Engineer: What surface of the target does this antibody Fv cover, and what does it touch there? These are the starting sequences.

Target: MTKKEEAIKQVNDLLQQLYESLDNTKAKEAVQLTYNQINKPYKPSQKYKEIPEAIDLLKKDFSKLSLSKENRLTRSQEEIMYKLTKLTRQIFQKGFDGIMYANIWFS

Antibody: VH: EVQLVQSGAEVKKPGSSVKVSCKASGYQFLVYAIHWVRQAPGQGLEWIGEIFPEKDINKYNQKFKDRATLTVDKSTSTAYMELSSLRSEDTAVYYCARTVEKLYIEAFAVWGQGTLVTVSS VL: DIQMTQSPSSVSASVGDRVTITCKASQSIGKDLAWYQQKPGKSPKLLIYKASILHSGVPSRFSDSGSGTDFTLTISSLQPEDFATYFCQQYKKYPFTFGGGTKVEIK

Predicted starting complex, target first:
Amino acid sequence: MTKKEEAIKQVNDLLQQLYESLDNTKAKEAVQLTYNQINKPYKPSQKYKEIPEAIDLLKKDFSKLSLSKENRLTRSQEEIMYKLTKLTRQIFQKGFDGIMYANIWFS
Amino acid sequence: EVQLVQSGAEVKKPGSSVKVSCKASGYQFLVYAIHWVRQAPGQGLEWIGEIFPEKDINKYNQKFKDRATLTVDKSTSTAYMELSSLRSEDTAVYYCARTVEKLYIEAFAVWGQGTLVTVSS
Amino acid sequence: DIQMTQSPSSVSASVGDRVTITCKASQSIGKDLAWYQQKPGKSPKLLIYKASILHSGVPSRFSDSGSGTDFTLTISSLQPEDFATYFCQQYKKYPFTFGGGTKVEIK
């Protein structure tokens, strides 16, 4: 299993945890749309490109719900969102920048 | 109330096409996939494909890939299934269906009433 | 494609009987299985999904067991309204596939 395939599994596990912990219908729908955007593309390469955008959109949706006072994330839910953001930035958005601090340059 | 209401029965000649409509109401149309399933008389169920309305992302059973086309009209919350090059073995009741409101779960909680398509010479 | 084999193809039973229907997948589907009831001239009705979860409004006499390849639907005490055809469905891999059906008839 590649790093990207393993990361998708982790993203999906985090989305599941988030979904099950939410009570607000609009918040749950936002997570469902995020799941759809990540998991339903035809090709793996397209899926990899969709993940950072999908997580960014989810963050925006939760911010809108917070501003409208319809939903506020709990501390544990915010920790899930933080993990999602960090994982997607490390694995899917940047190859070189994501590698620089985790690995030593070998050549 | 969540509902899927399909267009009426159709009688078609071999070689022609049919387009079945499925109007959704009572839920957020863009959020959940619409699936298409058919059932020949006295037979079991056969999955045709799915479409996600928000992005027009679709997936087909390979058996139908060259003949089936799934589309949506977001403004009317209506899904469509078009089947071309019809044969007598395409005679079936065609259903649209929507999944449960759960992640990872592709079980069909809501079904349209079905559309009988009869292909006869 | 994952083939779903149901047995028996039909069963004759009396009201009050315990009825067991089996469904076998040609490869592991984990718990990604649903059961449906269908009466003549009607659309299928979801009974159980995730090989364990009773859909809303479905009586508790319906239950499921299994994981992987072998699954069982049980009606603990058959009622007059339970005479119908039952289908299993896997949703582990595309294309989603259904069992051939089991007709439950009055004896």

Analyst: It covers a mostly helical face of a bacterial bacteriocin immunity protein, including Tyr19, the stretch from Glu29 to Lys40, and the adjoining loop. The heavy chain (HC) makes most contacts, while the light chain (LC) reaches target Lys40 through LC Tyr94. Numbering is sequential along each chain. All structures and outcomes here come from comparing computed models, not from measurement.

Engineer: How does HC Val31→Phe fare?

Analyst: It ranks far worse than the start. In CDR-H1, valine rests against target Glu29, Gln32 and Leu33, and its backbone hydrogen-bonds to Asn36. With phenylalanine the antibody cannot be placed reliably, perhaps because the ring is too large for that space. Valine stays.

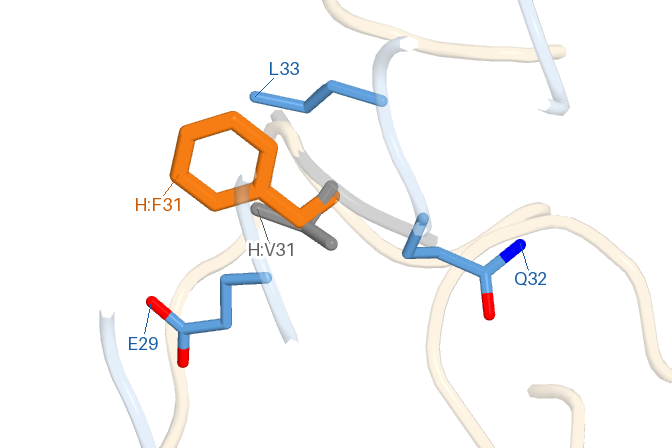
HC Val31→Phe is overlaid on the earlier pose, with the old side chain gray, the new one orange, and target Glu29, Gln32 and Leu33 blue. These views use one predicted model apiece and draw its polar contacts as dashes; the text goes by what most predictions agree on, which may be fewer bonds.

Engineer: What about HC Tyr104→Gly, in CDR-H3?

Analyst: That ranks better and becomes the best design so far. Tyrosine contacts target Asn12, Gln16 and Tyr35, hydrogen-bonding to the Asn12 backbone. Glycine only grazes Tyr35, but HC Lys59 gains a hydrogen bond to the target Lys40 backbone. Removing bulk may let the antibody settle more comfortably.

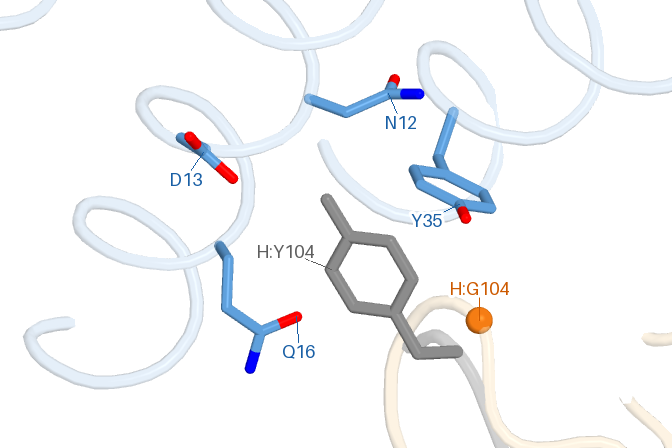
HC Tyr104→Gly is shown with target Asn12, Asp13, Gln16 and Tyr35.

Engineer: And HC Glu101→Phe, in the same loop?

Analyst: The design ranks worse, so glutamate remains. Both residues hydrogen-bond to target Tyr19 through their backbone, and the contacts do not explain the drop.

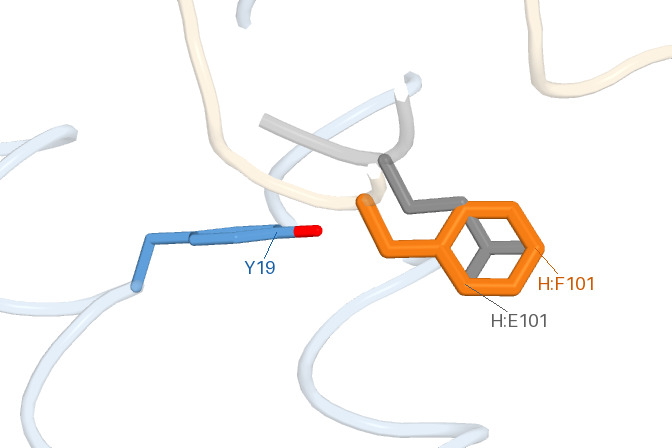
HC Glu101→Phe is shown with target Tyr19.

Engineer: What does HC Gln28→Asn do in CDR-H1?

Analyst: It ranks better and is carried forward. Glutamine lies against target Glu29, while asparagine keeps that contact and adds a hydrogen bond. The shorter side chain may position its polar group more suitably beside the carboxylate.

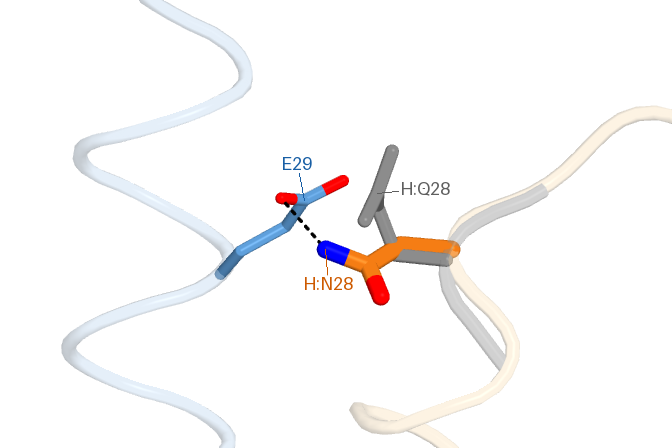
HC Gln28→Asn appears beside target Glu29.

Engineer: How about HC Leu103→Tyr?

Analyst: This one ranks far worse and is set aside. The CDR-H3 leucine nestles among target Leu15, Gln16, Tyr19, Val31, Gln32 and Tyr35. Tyrosine yields no dependable arrangement of the complex, suggesting that this pocket cannot accommodate a longer, rigid side chain with a polar tip.

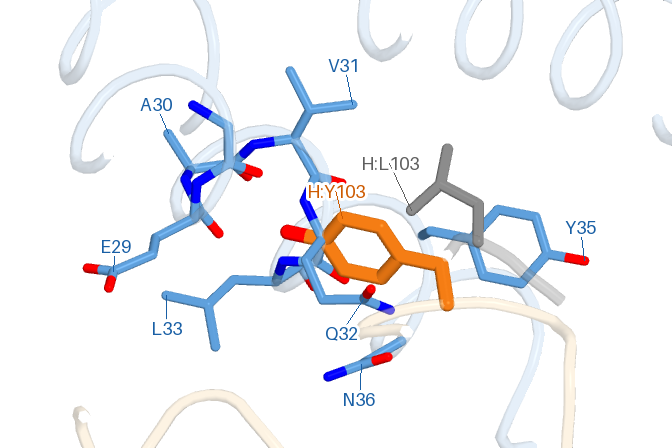
HC Leu103→Tyr is overlaid on the earlier pose, near target Val31, Gln32, Tyr35 and Asn36.

Engineer: What happens with HC Phe52→Met, in CDR-H2?

Analyst: The ranking is about the same, and phenylalanine stays. Its ring meets target Asn36 and Lys40. Methionine keeps only Asn36, and HC Lys59 also stops leaning on Lys40. A flexible hydrophobic side chain seems an adequate substitute in this design.

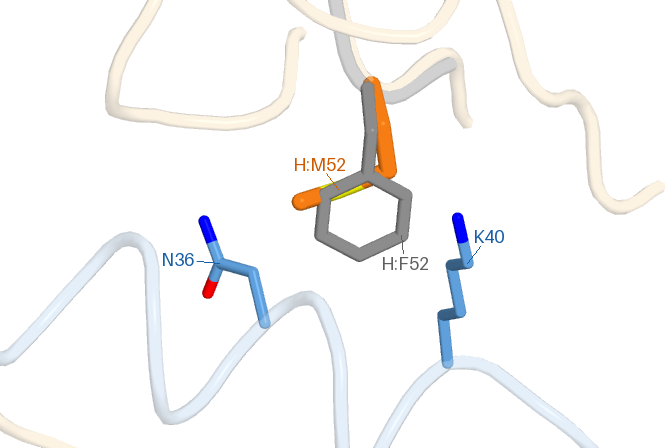
HC Phe52→Met is shown with target Asn36 and Lys40.

Engineer: And HC Lys102→Arg, in CDR-H3?

Analyst: It ranks far worse, so lysine is kept. Lysine only brushes target Tyr19 and Gln32, yet arginine leaves the antibody's placement uncertain. The charge is unchanged, and those light contacts offer no clear explanation.

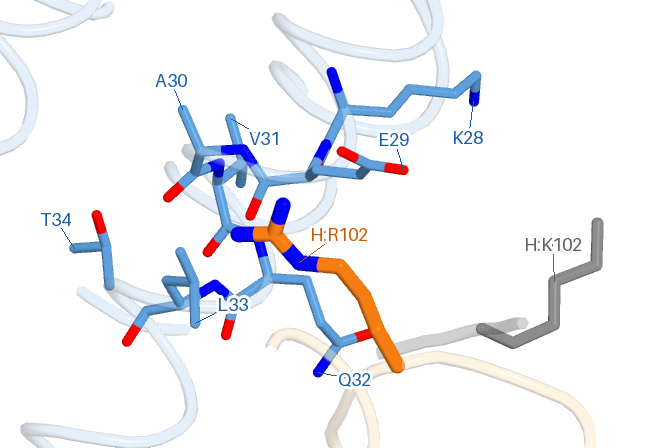
HC Lys102→Arg is overlaid on the earlier pose, with target Lys28 through Thr34.

Engineer: Where does HC Asn58→Thr land?

Analyst: About level with the best design so far, and it is not adopted. Neither residue holds a consistent target contact at this CDR-H2 position, which fits the result.

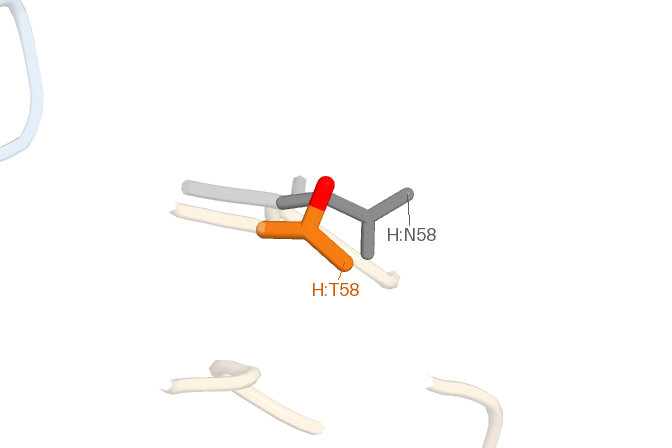
HC Asn58→Thr is shown with no target residue near enough to draw.

Engineer: What about HC Glu54→Tyr, also in CDR-H2?

Analyst: That ranks far better and becomes the best design so far. Glutamate touches target Leu33, whereas tyrosine spans Leu33 and Gln37. HC Phe52 now reaches both as well, and HC Glu50 gains a salt bridge to target Lys40, though HC Lys59 loses its packing there. An aromatic ring probably covers the nonpolar leucine better than a carboxylate does.

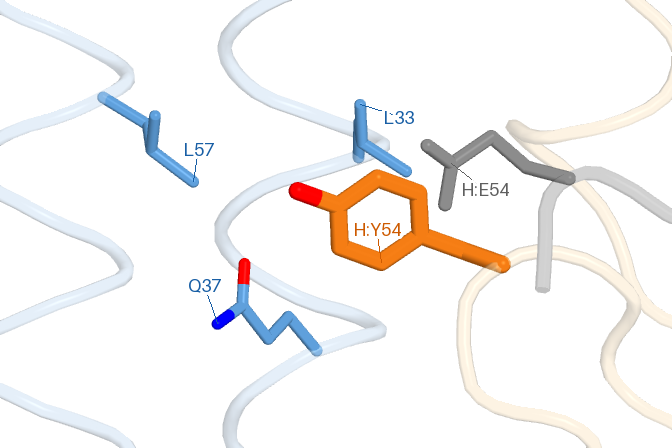
HC Glu54→Tyr appears with target Leu33, Gln37 and Leu57.

Engineer: How does HC Phe52→Leu compare with that design?

Analyst: It ranks worse and is dropped. Phenylalanine now covers target Leu33, Asn36, Gln37 and Lys40, while leucine reaches only Asn36 and Lys40. HC Glu50 and HC Lys59 pack more closely against Lys40, but apparently do not make up for the ring's breadth.

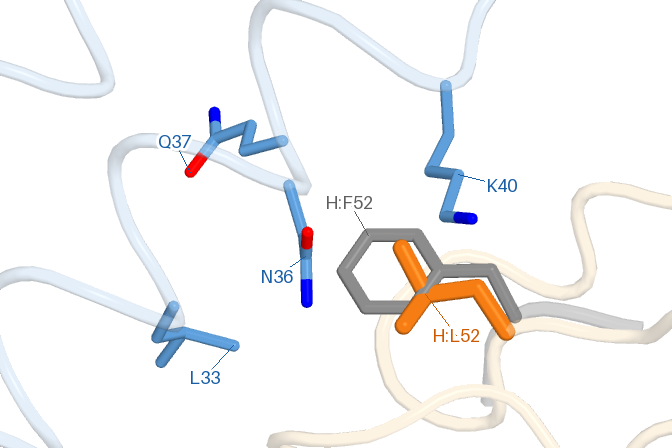
HC Phe52→Leu is shown with target Leu33, Asn36, Gln37 and Lys40.

Engineer: And HC Gly104→Val?

Analyst: The design ranks far worse, so glycine stays. Valine presses against target Tyr35, which glycine hardly reaches, but the antibody shifts and HC Val31 loses target Leu33. Since glycine also outranks tyrosine, bulk here probably interferes with the fit elsewhere.

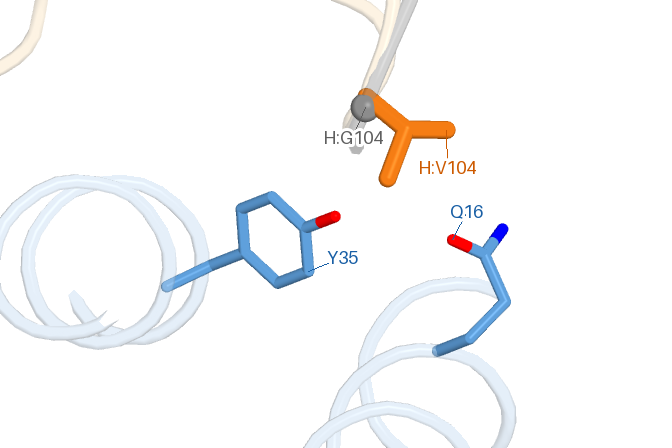
HC Gly104→Val appears beside target Gln16 and Tyr35.

Engineer: What does HC Phe52→Gln do?

Analyst: It ranks far worse and is not kept. Of the ring's target contacts, glutamine retains only Asn36. HC Tyr54 also loses target Gln37, and HC Lys55 loses its salt bridges to target Glu50 and Glu53. A hydrophobic residue here may support the surrounding loop, although methionine's even result comes from a design without HC Tyr54.

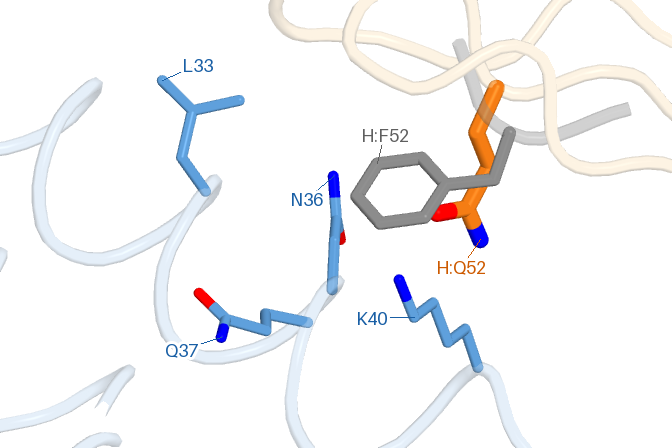
HC Phe52→Gln is shown with target Leu33, Asn36, Gln37 and Lys40.

Engineer: How about HC Ile57→Tyr, in CDR-H2?

Analyst: The ranking hardly moves, and isoleucine remains. Both residues lie against target Lys40 and Pro41. Tyrosine adds packing and a hydrogen bond with target Glu50, while HC Glu50 gains packing against Lys40. The new bond may simply replace one with water.

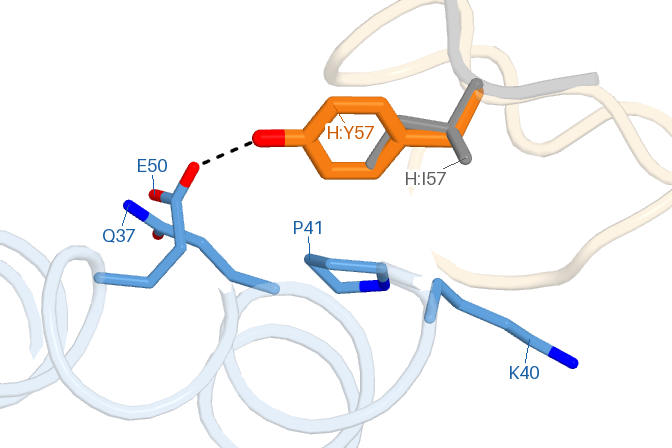
HC Ile57→Tyr appears with target Gln37, Lys40, Pro41 and Glu50.

Engineer: What happens with HC Leu103→Ser?

Analyst: That ranks far worse, so leucine stays. Serine hydrogen-bonds to target Gln32 and still touches Tyr35, but gives up Leu15, Gln16 and Tyr19. Together with the tyrosine result, this suggests a pocket suited to a medium-sized nonpolar side chain.

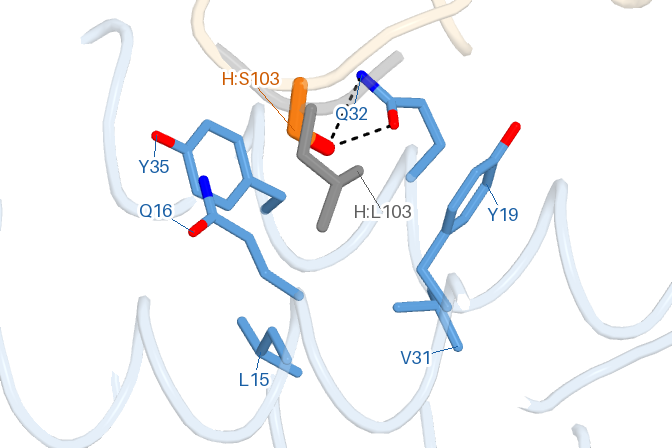
HC Leu103→Ser is shown among target Leu15, Gln16, Tyr19, Val31, Gln32 and Tyr35.

Engineer: And HC Lys59→His, in CDR-H2?

Analyst: It comes out roughly even, and lysine is retained. Both hydrogen-bond to the target Lys40 backbone. Histidine also meets target Tyr42, and HC Glu50 gains packing against Lys40, without evident benefit.

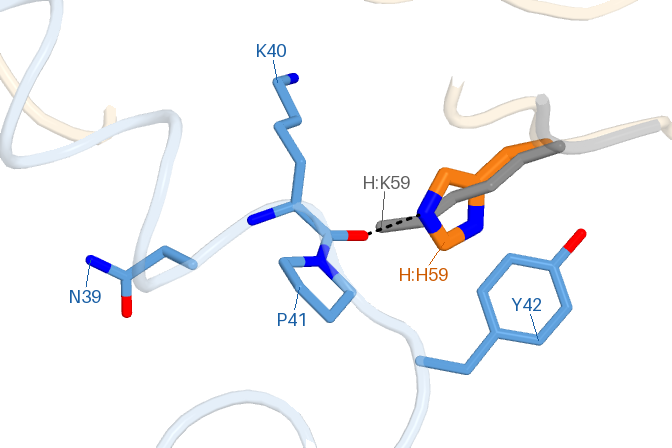
HC Lys59→His appears with target Asn39, Lys40, Pro41 and Tyr42.

Engineer: How does HC Asn28→Ser fare?

Analyst: It ranks about the same, so asparagine stays. In this design asparagine touches target Glu29 without the earlier hydrogen bond, while serine forms one. Being short and polar may matter more than that particular bond.

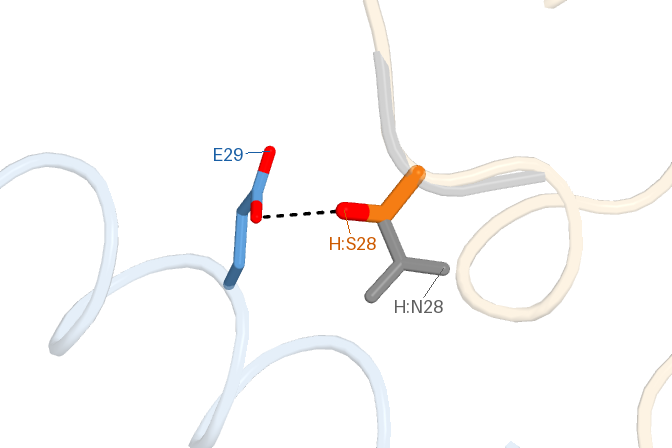
HC Asn28→Ser is shown beside target Glu29.

Engineer: Which design is best overall?

Analyst: The one combining HC Gln28→Asn, HC Glu54→Tyr and HC Tyr104→Gly, with the LC unchanged. It ranks far better than the start, and its interface is predicted with confidence.

Its sequence is: VH: EVQLVQSGAEVKKPGSSVKVSCKASGYNFLVYAIHWVRQAPGQGLEWIGEIFPYKDINKYNQKFKDRATLTVDKSTSTAYMELSSLRSEDTAVYYCARTVEKLGIEAFAVWGQGTLVTVSS VL: DIQMTQSPSSVSASVGDRVTITCKASQSIGKDLAWYQQKPGKSPKLLIYKASILHSGVPSRFSDSGSGTDFTLTISSLQPEDFATYFCQQYKKYPFTFGGGTKVEIK

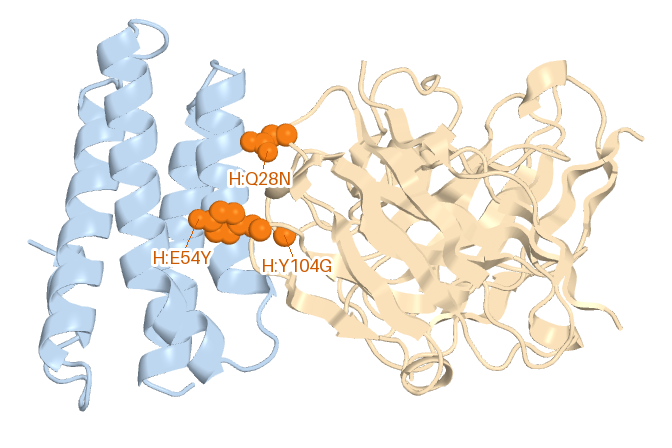
The whole complex shows the target in pale blue and the antibody in pale orange, with orange spheres marking side chains that differ from the start.

Engineer: What does this target want from a binder?

Analyst: The predictions favor leucine at HC 103, filling the pocket around target Leu15, Tyr19 and Tyr35, and aromatic rings at HC 52 and 54, covering target Leu33 and Gln37. They also favor compact valine at HC 31, glycine at HC 104, and a short polar residue at HC 28 beside target Glu29. The best model pairs HC Glu50 and Glu106 with target Lys40, and HC Lys55 with target Glu50 and Glu53, though no change tests those salt bridges directly.

The predictions disfavor bulk at HC 31 or 104, small polar or oversized residues at HC 103, leucine and especially glutamine at HC 52, phenylalanine at HC 101, and arginine at HC 102. Extra contacts from HC 57 or 59 bring no clear predicted gain.